# Sequence edits in a minibinder designed against a DUF2452 protein

The target was a DUF2452 domain-containing protein from Methylotuvimicrobium.

Target sequence: MSSHGQSPNPQGKGLLPVLDALYSVTRGLNVPAKPLNRIADELFTSLFVLSSAIKFKPVLGQCYWLYRKPDGYRLSLIAPEQWPEAQSGLYVGQCELQNDLTWSLELSEGCLGNSVLMVEIARQREDFDRQLQVVDCIEDALPTYSETLPFYARVLASGLACSLGQSMYKRGITGLSYNQIQRREIANL

Starting binder sequence: SQSEAIRKIVEILESLEEEEFEELMELMEEYFEEHGADGIALSAVRAIRKLKKYGDEAEFAARFLVNLLSSEQSAEFWEYLRSKVRR

Predicted structure:
């Protein structure tokens, strides 16, 4: 029985108390089992934001703003209301790095009314959906660590994969293809 | 709550000396390599090690551990670690 007031790693006592503390802290956690359509939406949104230029360290629970510039997407600390006028590209939407290491993106009214931008986003979603449907196992659609990415992109991608991979595991879909999962979900209706 | 779990894990991580942290992470990495998993858990362990190396990323590391350890709550995983961590 562990005391909450004790140090988890007493001086010179080895790592067994540390393992017991980690086990105790994590055993009661309830990671949500997300249906495939929610996992797909969150994964696409997160990858879409992570593919942008990010020149700062994202903070969990903090809001950021996504812009489309001629050379690509850029994530910014500056809200559209804080620009003097129309500056630095089209405002796409508001993002947040969520506590489960996924990203949210709420598209702006301006983006929703911009047919060129919406076609571009839709094309990227179609490419994502195609990739999701051809992997042998659904978890193969998750990003893997790549040394070619900038440091925070690698870390954030790894966190995303771990988070949604856990949701896949809790949902019981690990090791199944997209079509196998859809067939199983239809049968449960 | 998950927020409370994060705070406790941050305290654990900050209490570890560098050698202790590296031993723990190496054992986790060894486990996931031996079990031939899909590489997601291995990637998370490697990310945790790089975050700790850069200092002030304890909260990110804790969130990785929460996700990682929640998926690896099997008795086999914990028995492996306990058997390899000598007193």
């Amino acid at each position: 029985m562990s005391s909450h007031g004790q140090s988890p790693n007493p001086q010179g006592k080895g790592l067994l108390p540390v393992l017991d503390a980690l086990y105790s802290v994590t055993r009661g956690l309830n990671v949500p089992a997300k249906p495939l359509n929610r996992i797909a939406d969150e994964l696409f949104t997160s990858l879409f934001v992570l593919s942008s230029a990010i020149k700062f360290k994202p903070v969990l629970g903090q809001c950021y703003w996504l812009y489309r510039k001629p050379d690509g997407y850029r994530l910014s600390l500056i809200a559209p209301e804080q620009w003097p006028e129309a500056q630095s590209g089209l405002y796409v939407g508001q993002c947040e790095l969520q506590n489960d290491l996924t990203w949210s993106l709420e598209l702006s009214e301006g983006c929703l009314g911009n047919s060129v931008l919406m076609v571009e986003i839709a094309r990227q979603r179609e490419d994502f959906d195609r990739q999701l449907q051809v992997v042998d196992c659904i978890e193969d659609a998750l990003p893997t660590y790549s040394e070619t990415l900038p440091f925070y992109a690698r870390v954030l991608a790894s966190g995303l994969a771990c988070s949604l991979g856990q949701s896949m595991y809790k949902r019981g879909i690990t090791g199944l293809s997209y079509n196998q999962i859809q067939r199983r979900e239809i049968a449960n209706l | 709550s998950q927020s409370e779990a994060i705070r406790k894990i941050v305290e654990i991580l900050e209490s570890l000396e560098e050698e202790e942290f590296e031993e723990l992470m190496e054992l986790m990495e060894e486990y996931f390599e031996e079990h031939g998993a899909d590489g997601i858990a291995l990637s998370a362990v490697r990310a945790i090690r790089k975050l700790k190396k850069y200092g002030d990323e304890a909260e990110f590391a804790a969130r990785f551990l929460v996700n990682l350890l929640s998926s690896e709550q099997s008795a086999e995983f914990w028995e492996y670690l306990r058997s390899k961590v000598r007193r």

All structures and effects on binding described here were computed, and none was tested by experiment.

(1) As a result of A5E/L16M, the binder gained predicted affinity over the starting design. In its first helix, A5 had touched target L29, and the longer glutamate also reached target V25. M16 kept the leucine's contact with target V18. The added reach of E5 may have helped, but neither edit was tested alone. Both were kept, and this mutant became the parent sequence for further edits.

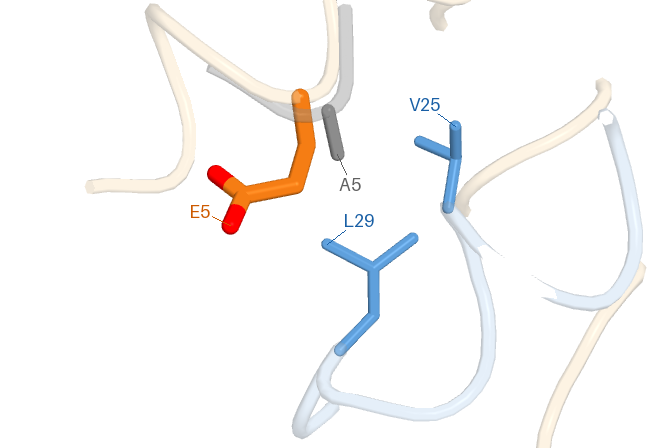
Binder edit A5E beside target V25 and L29, with the old side chain in gray, the new one in orange and target residues in blue. Each close-up shows one of several predicted models, with close polar atoms joined by dashes; the text counts only contacts that most of the models share.

(2) According to the prediction, the L51S/F64E mutant bound far worse than the parent sequence. Binder L51 in helix 3 had rested on target V155, and F64 in helix 4 on target L101, V155, S158 and G159. The mutant could not be placed reliably and was discarded. A small polar group and a charge probably suited this largely nonpolar patch poorly, although their effects could not be separated.

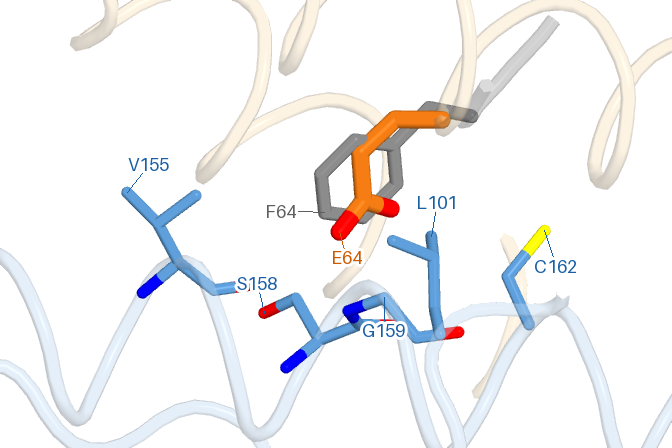
Binder edit F64E with target L101, V155, S158 and G159.

(3) The E59I/N67F mutant was expected to bind more weakly than the parent sequence. In binder helix 4, I59 gave up the glutamate's contact with target L60. F67 kept the asparagine's neighbors, target C162 and S163, and spread onto V31, D100 and L101. Despite this wider contact, the ring may have been a poor match for partly polar surroundings. Neither edit was kept.

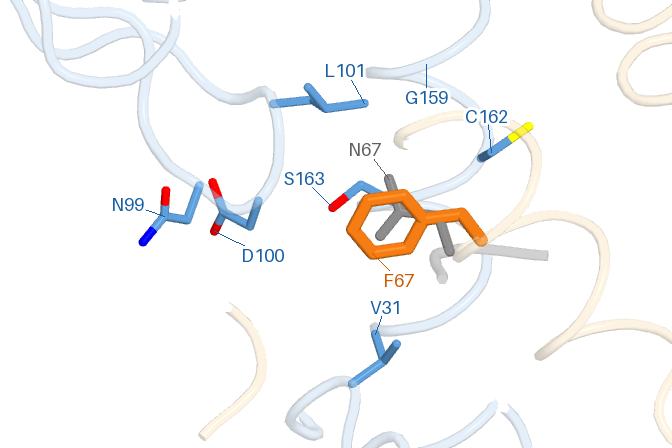
Binder edit N67F among target V31, D100, L101, C162 and S163.

(4) With E5M/N67M, predicted affinity was lost, and the parent sequence stood. Binder M5 touched target L29 but no longer V25. M67 stayed against target C162 and S163, reached D100, and hydrogen-bonded through its backbone to Q166. Both hydrophobic replacements of N67 had thus accompanied a decline, suggesting a preference for the small amide, though each came with another edit.

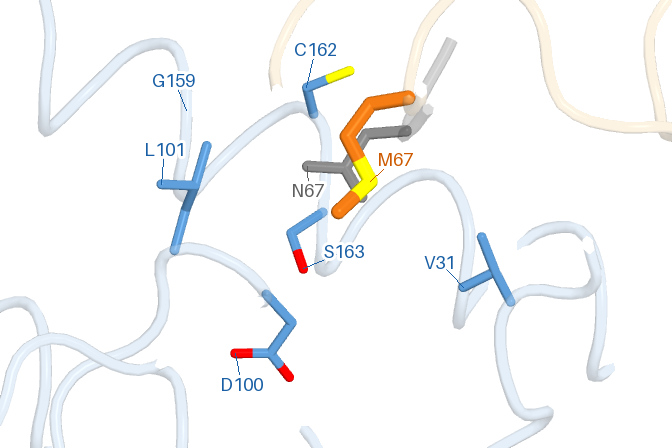
Binder edit N67M near target D100, C162 and S163.

(5) The K50E mutant was predicted to bind better than the parent sequence. In binder helix 3, K50 had lain against target F151, close to the like charge of target R154. Glutamate preserved the F151 contact, formed a salt bridge with R154 and hydrogen-bonded to target Y145. Turning repulsion into attraction was the likely source of the gain, and the edit was carried forward.

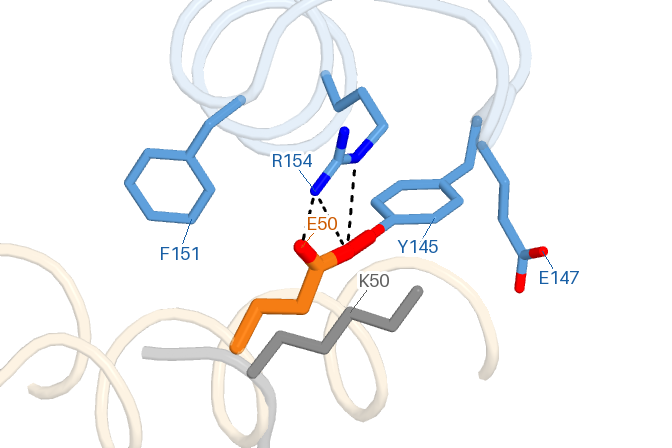
Binder edit K50E with target Y145, F151 and R154.

(6) For K8Y/F60W, the expectation was weaker binding than that of the parent sequence. Binder Y8 remained on target V25 and added contact with P8 and a hydrogen bond to the S7 backbone. Binder F60 had nestled against target L97, L101 and L156, whereas W60 met V155 and L156. The larger indole may have fitted this leucine cluster less well. Both edits were dropped.

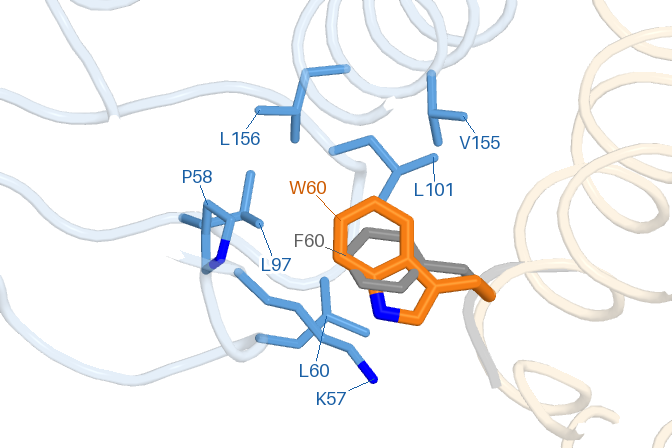
Binder edit F60W with target L97, L101, V155 and L156.

(7) As a result of I12L/A47I, predicted affinity was neither gained nor lost. Binder L12 touched target A21 and L22, as isoleucine had. A47 had only grazed target Y145 and S158, while I47 reached R154 and V155. Nearby, however, binder L51 left target V155 and binder A44 left target C162, so the new packing may merely have replaced the old. The parent sequence was retained.

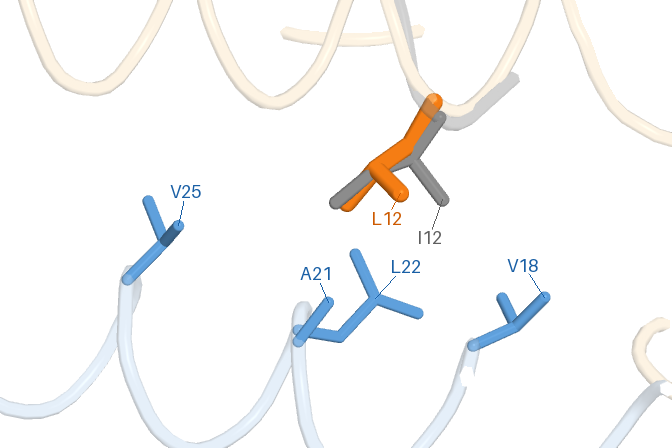
Binder edit I12L facing target V18, A21, L22 and V25.

(8) According to the prediction, the L24R/S43Q mutant bound far worse than the parent sequence. Binder L24 in helix 2 had contacted target L15, and S43 in helix 3 had touched target Y145 and hydrogen-bonded through its backbone to S158. No dependable bound structure emerged, and the edits were discarded. Placing a charge against a leucine was a plausible cause, as was crowding by the longer glutamine.

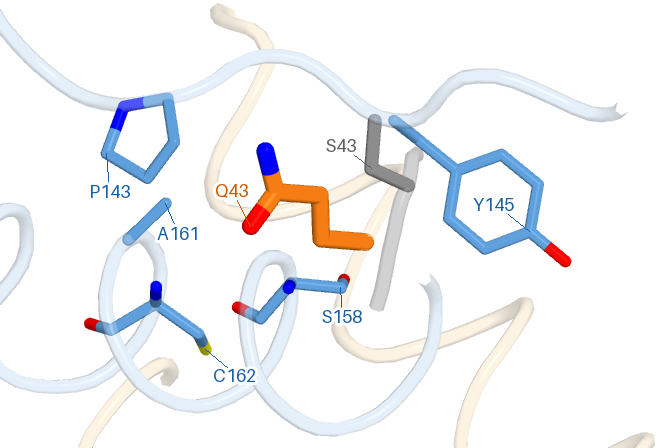
Binder edit S43Q, superimposed on the earlier design's pose, with target Y145, S158, A161 and C162.

(9) The L68V mutant was expected to bind about as tightly as the parent sequence. L68, late in binder helix 4, had leaned on target C162, which the shorter valine only brushed. Close packing at this position therefore seemed to contribute little. The edit was not adopted.

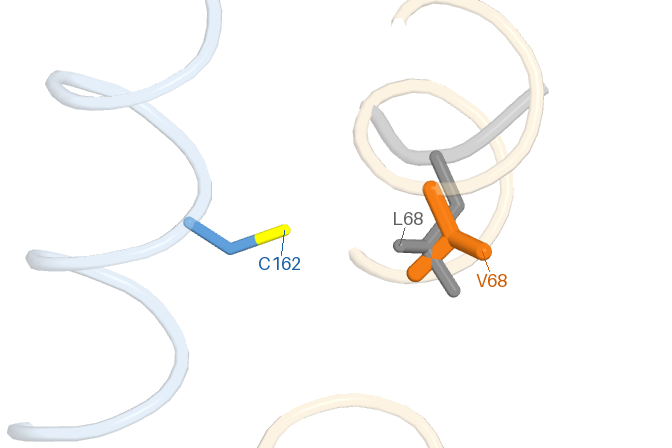
Binder edit L68V beside target C162.

(10) E57Q/L68F left predicted affinity essentially unchanged. Binder loop residue E57 had formed a salt bridge with target K57 and a hydrogen bond with target Y152, whereas glutamine held no lasting contact. F68 stayed on target C162 and added a hydrogen bond from its backbone to Q166. Either these changes offset each other or neither mattered much, and the parent sequence remained in place.

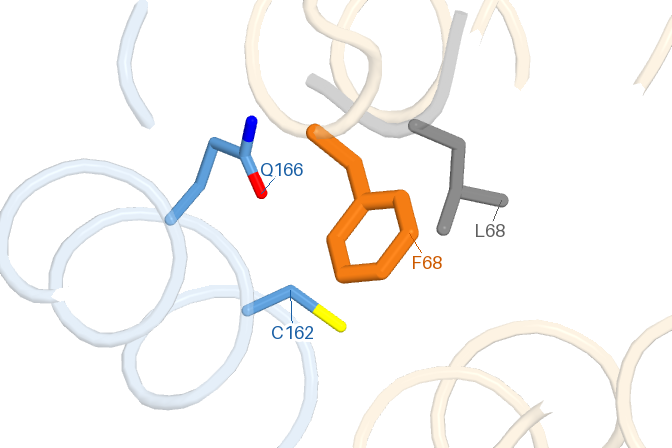
Binder edit L68F with target C162 and Q166.

(11) The S70D/E72T mutant was predicted to bind far better than the parent sequence. In the loop after binder helix 4, S70 had touched only target L29, and E72 had lacked a stable partner. D70 kept that contact, packed against target V31, hydrogen-bonded to its backbone and formed a salt bridge with target K170. T72 also touched K170 and hydrogen-bonded to target Q166, while binder S71 switched its hydrogen bond from Q166 to the target L29 backbone. Together the edits appeared to fasten the loop to both a loop and a helix of the target, and both were carried forward.

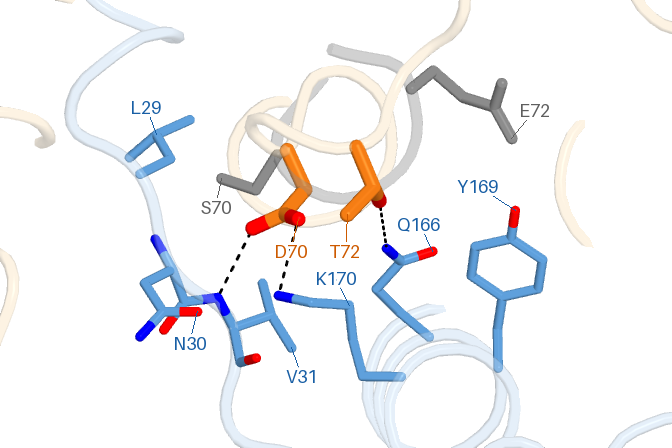
Binder edits S70D/E72T with target L29, V31, Q166 and K170.

(12) The Y54R/W78F mutant was expected to bind more weakly than the new parent sequence. Binder R54 lay on target F151, as tyrosine had. In helix 5, F78 retained the tryptophan's contacts with target L22 and Y23 and added L19. These local contacts did not explain the decline, although elsewhere binder T72 parted from target Q166 and K170. Neither edit was kept.

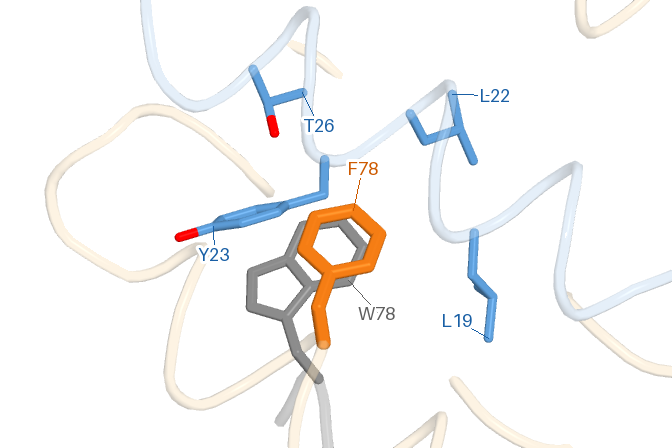
Binder edit W78F against target L19, L22, Y23 and T26.

(13) With S43N, computed affinity was neither gained nor lost. Binder S43 had hydrogen-bonded to target S158, and asparagine instead rested against target Y145. That hydrogen bond thus appeared replaceable, and a modestly larger polar residue was tolerated. The parent sequence was unchanged.

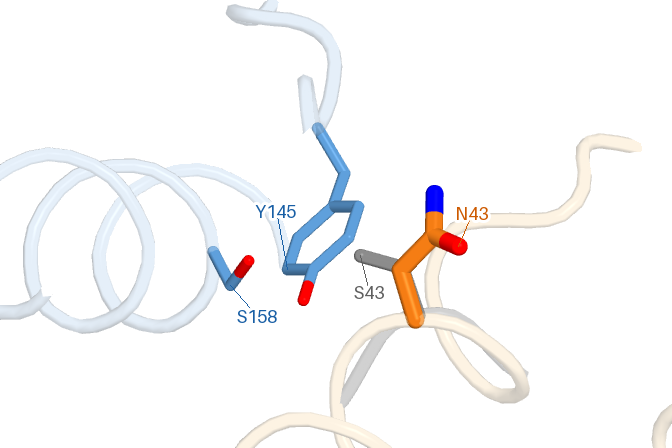
Binder edit S43N near target Y145 and S158.

(14) According to the prediction, the S43N/R63N mutant bound much like the parent sequence. Binder N43 again traded target S158 for Y145. In helix 4, N63 still touched target N99 and L101 but lacked the arginine's contact with L60 and hydrogen bond to N99. Since S43N alone had been neutral, the long, charged side chain at position 63 seemed dispensable. The edits were not retained.

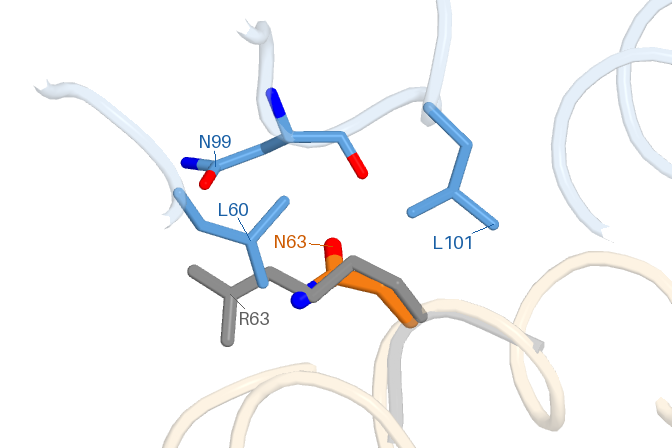
Binder edit R63N with target L60, N99 and L101.

(15) For I9F/V66K, far weaker binding was expected than for the parent sequence. Binder I9 had touched target V25, and F9 extended to L22 and L29 as well. K66, like the valine before it, also lay against target L29. A bulky ring and a charge converging on this nonpolar patch may have disturbed the fit, but the contacts did not establish which edit was responsible. Both were discarded.

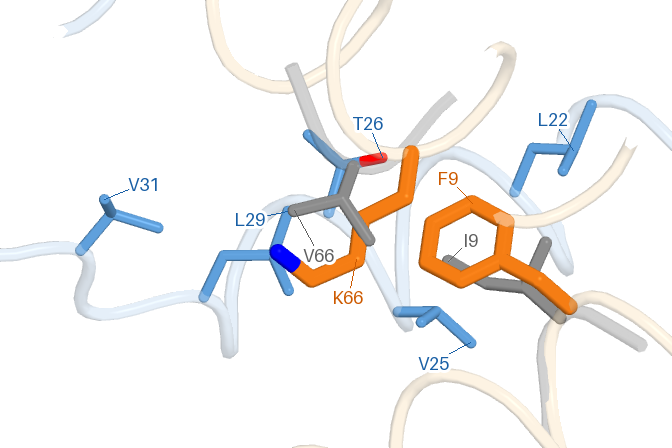
Binder edits I9F/V66K around target L22, V25 and L29.

(16) As a result of W78F alone, predicted affinity was lost, and tryptophan was kept. Binder F78 again met target L19 in addition to L22 and Y23, and binder T72 again lost its hydrogen bond to target Q166. This edit could therefore have accounted for the decline in mutant 12. The broader indole possibly covered the target helix better, despite touching fewer residues.

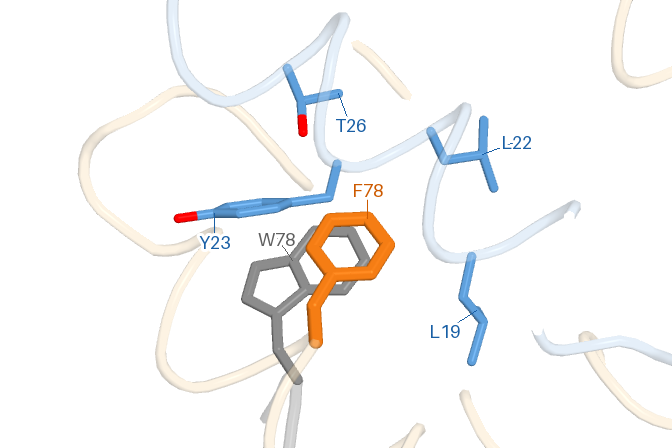
Binder edit W78F with target L19, L22, Y23 and T26.

(17) The E20D/E57D mutant was predicted to bind worse than the parent sequence. Both edits preserved charge while shortening the side chain. Binder E20 in helix 2 had touched target K13 and G14 and hydrogen-bonded to the G14 backbone; aspartate touched G14 and L15 without that bond. Binder D57 scarcely reached target K57, and the salt bridge disappeared. Reach probably mattered, though mutant 10 had lost the same bridge without a net penalty. Neither edit was adopted.

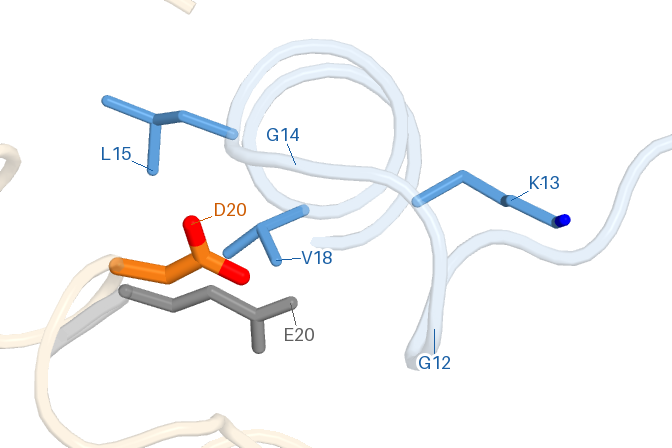
Binder edit E20D beside target K13, G14 and L15.

(18) The A47M mutant was expected to bind more weakly than the parent sequence. Binder A47 had touched target V155, and methionine also reached R154 and S158. However, hydrogen bonds from binder S43, D70 and T72 to target S158, V31 and Q166, respectively, were lost. Because isoleucine had been tolerated in mutant 7, methionine's greater length may have been what shifted the interface. The edit was dropped.

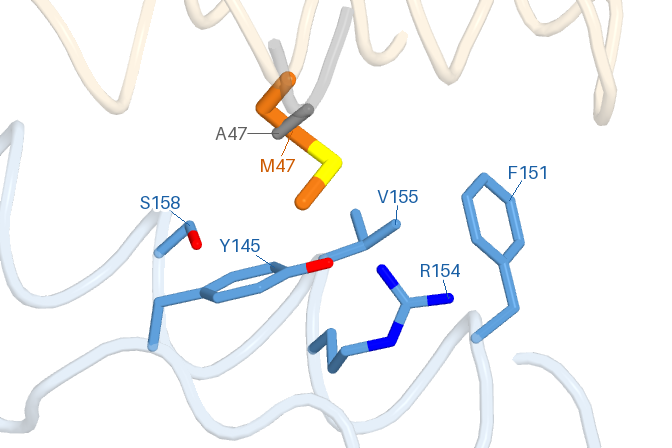
Binder edit A47M facing target R154, V155 and S158.

The best design overall was mutant 11, which carried A5E/L16M/K50E/S70D/E72T and was predicted to bind far better than the starting design.

Final binder sequence: SQSEEIRKIVEILESMEEEEFEELMELMEEYFEEHGADGIALSAVRAIRELKKYGDEAEFAARFLVNLLDSTQSAEFWEYLRSKVRR

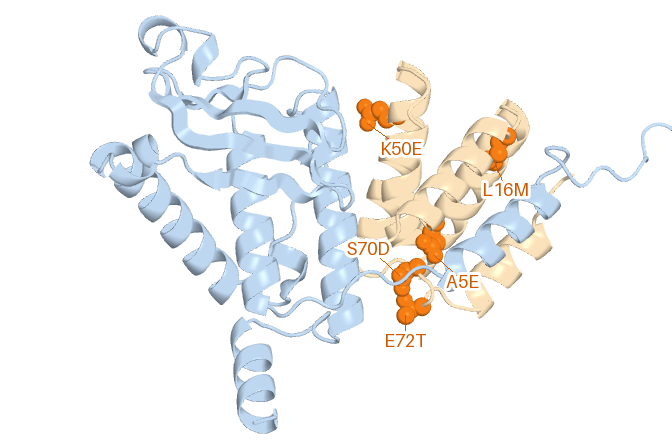
The final complex, with the target in pale blue, the binder in pale orange and side chains that differ from the start as orange spheres.

The predictions favored a binder that covered the target's nonpolar surfaces with closely fitting hydrophobic side chains. Binder L51, F60 and F64 lay across the patch around target L97, L101, V155 and L156. Binder I9, I12, L24, V66 and W78 lined the stretch from target L15 to L29, with tryptophan preferred to phenylalanine at position 78. Around these surfaces, the predictions favored complementary polar groups: glutamate at binder position 50 opposite target R154, and aspartate at 70 together with threonine at 72 facing target V31, Q166 and K170. Binder E5 and M16 were also favored as a pair, while positions 12, 63 and 68 accepted the replacements tried without benefit.

The largest predicted losses came from paired edits that put a charge on a hydrophobic contact, at binder position 24, 64 or 66. Methionine at 47 was also disfavored, as were, less certainly, tryptophan at 60, large hydrophobic residues at 67 and joint shortening of the glutamates at 20 and 57. Touching more of the target was not sufficient in these models, which favored side chains matched to their site in size and charge.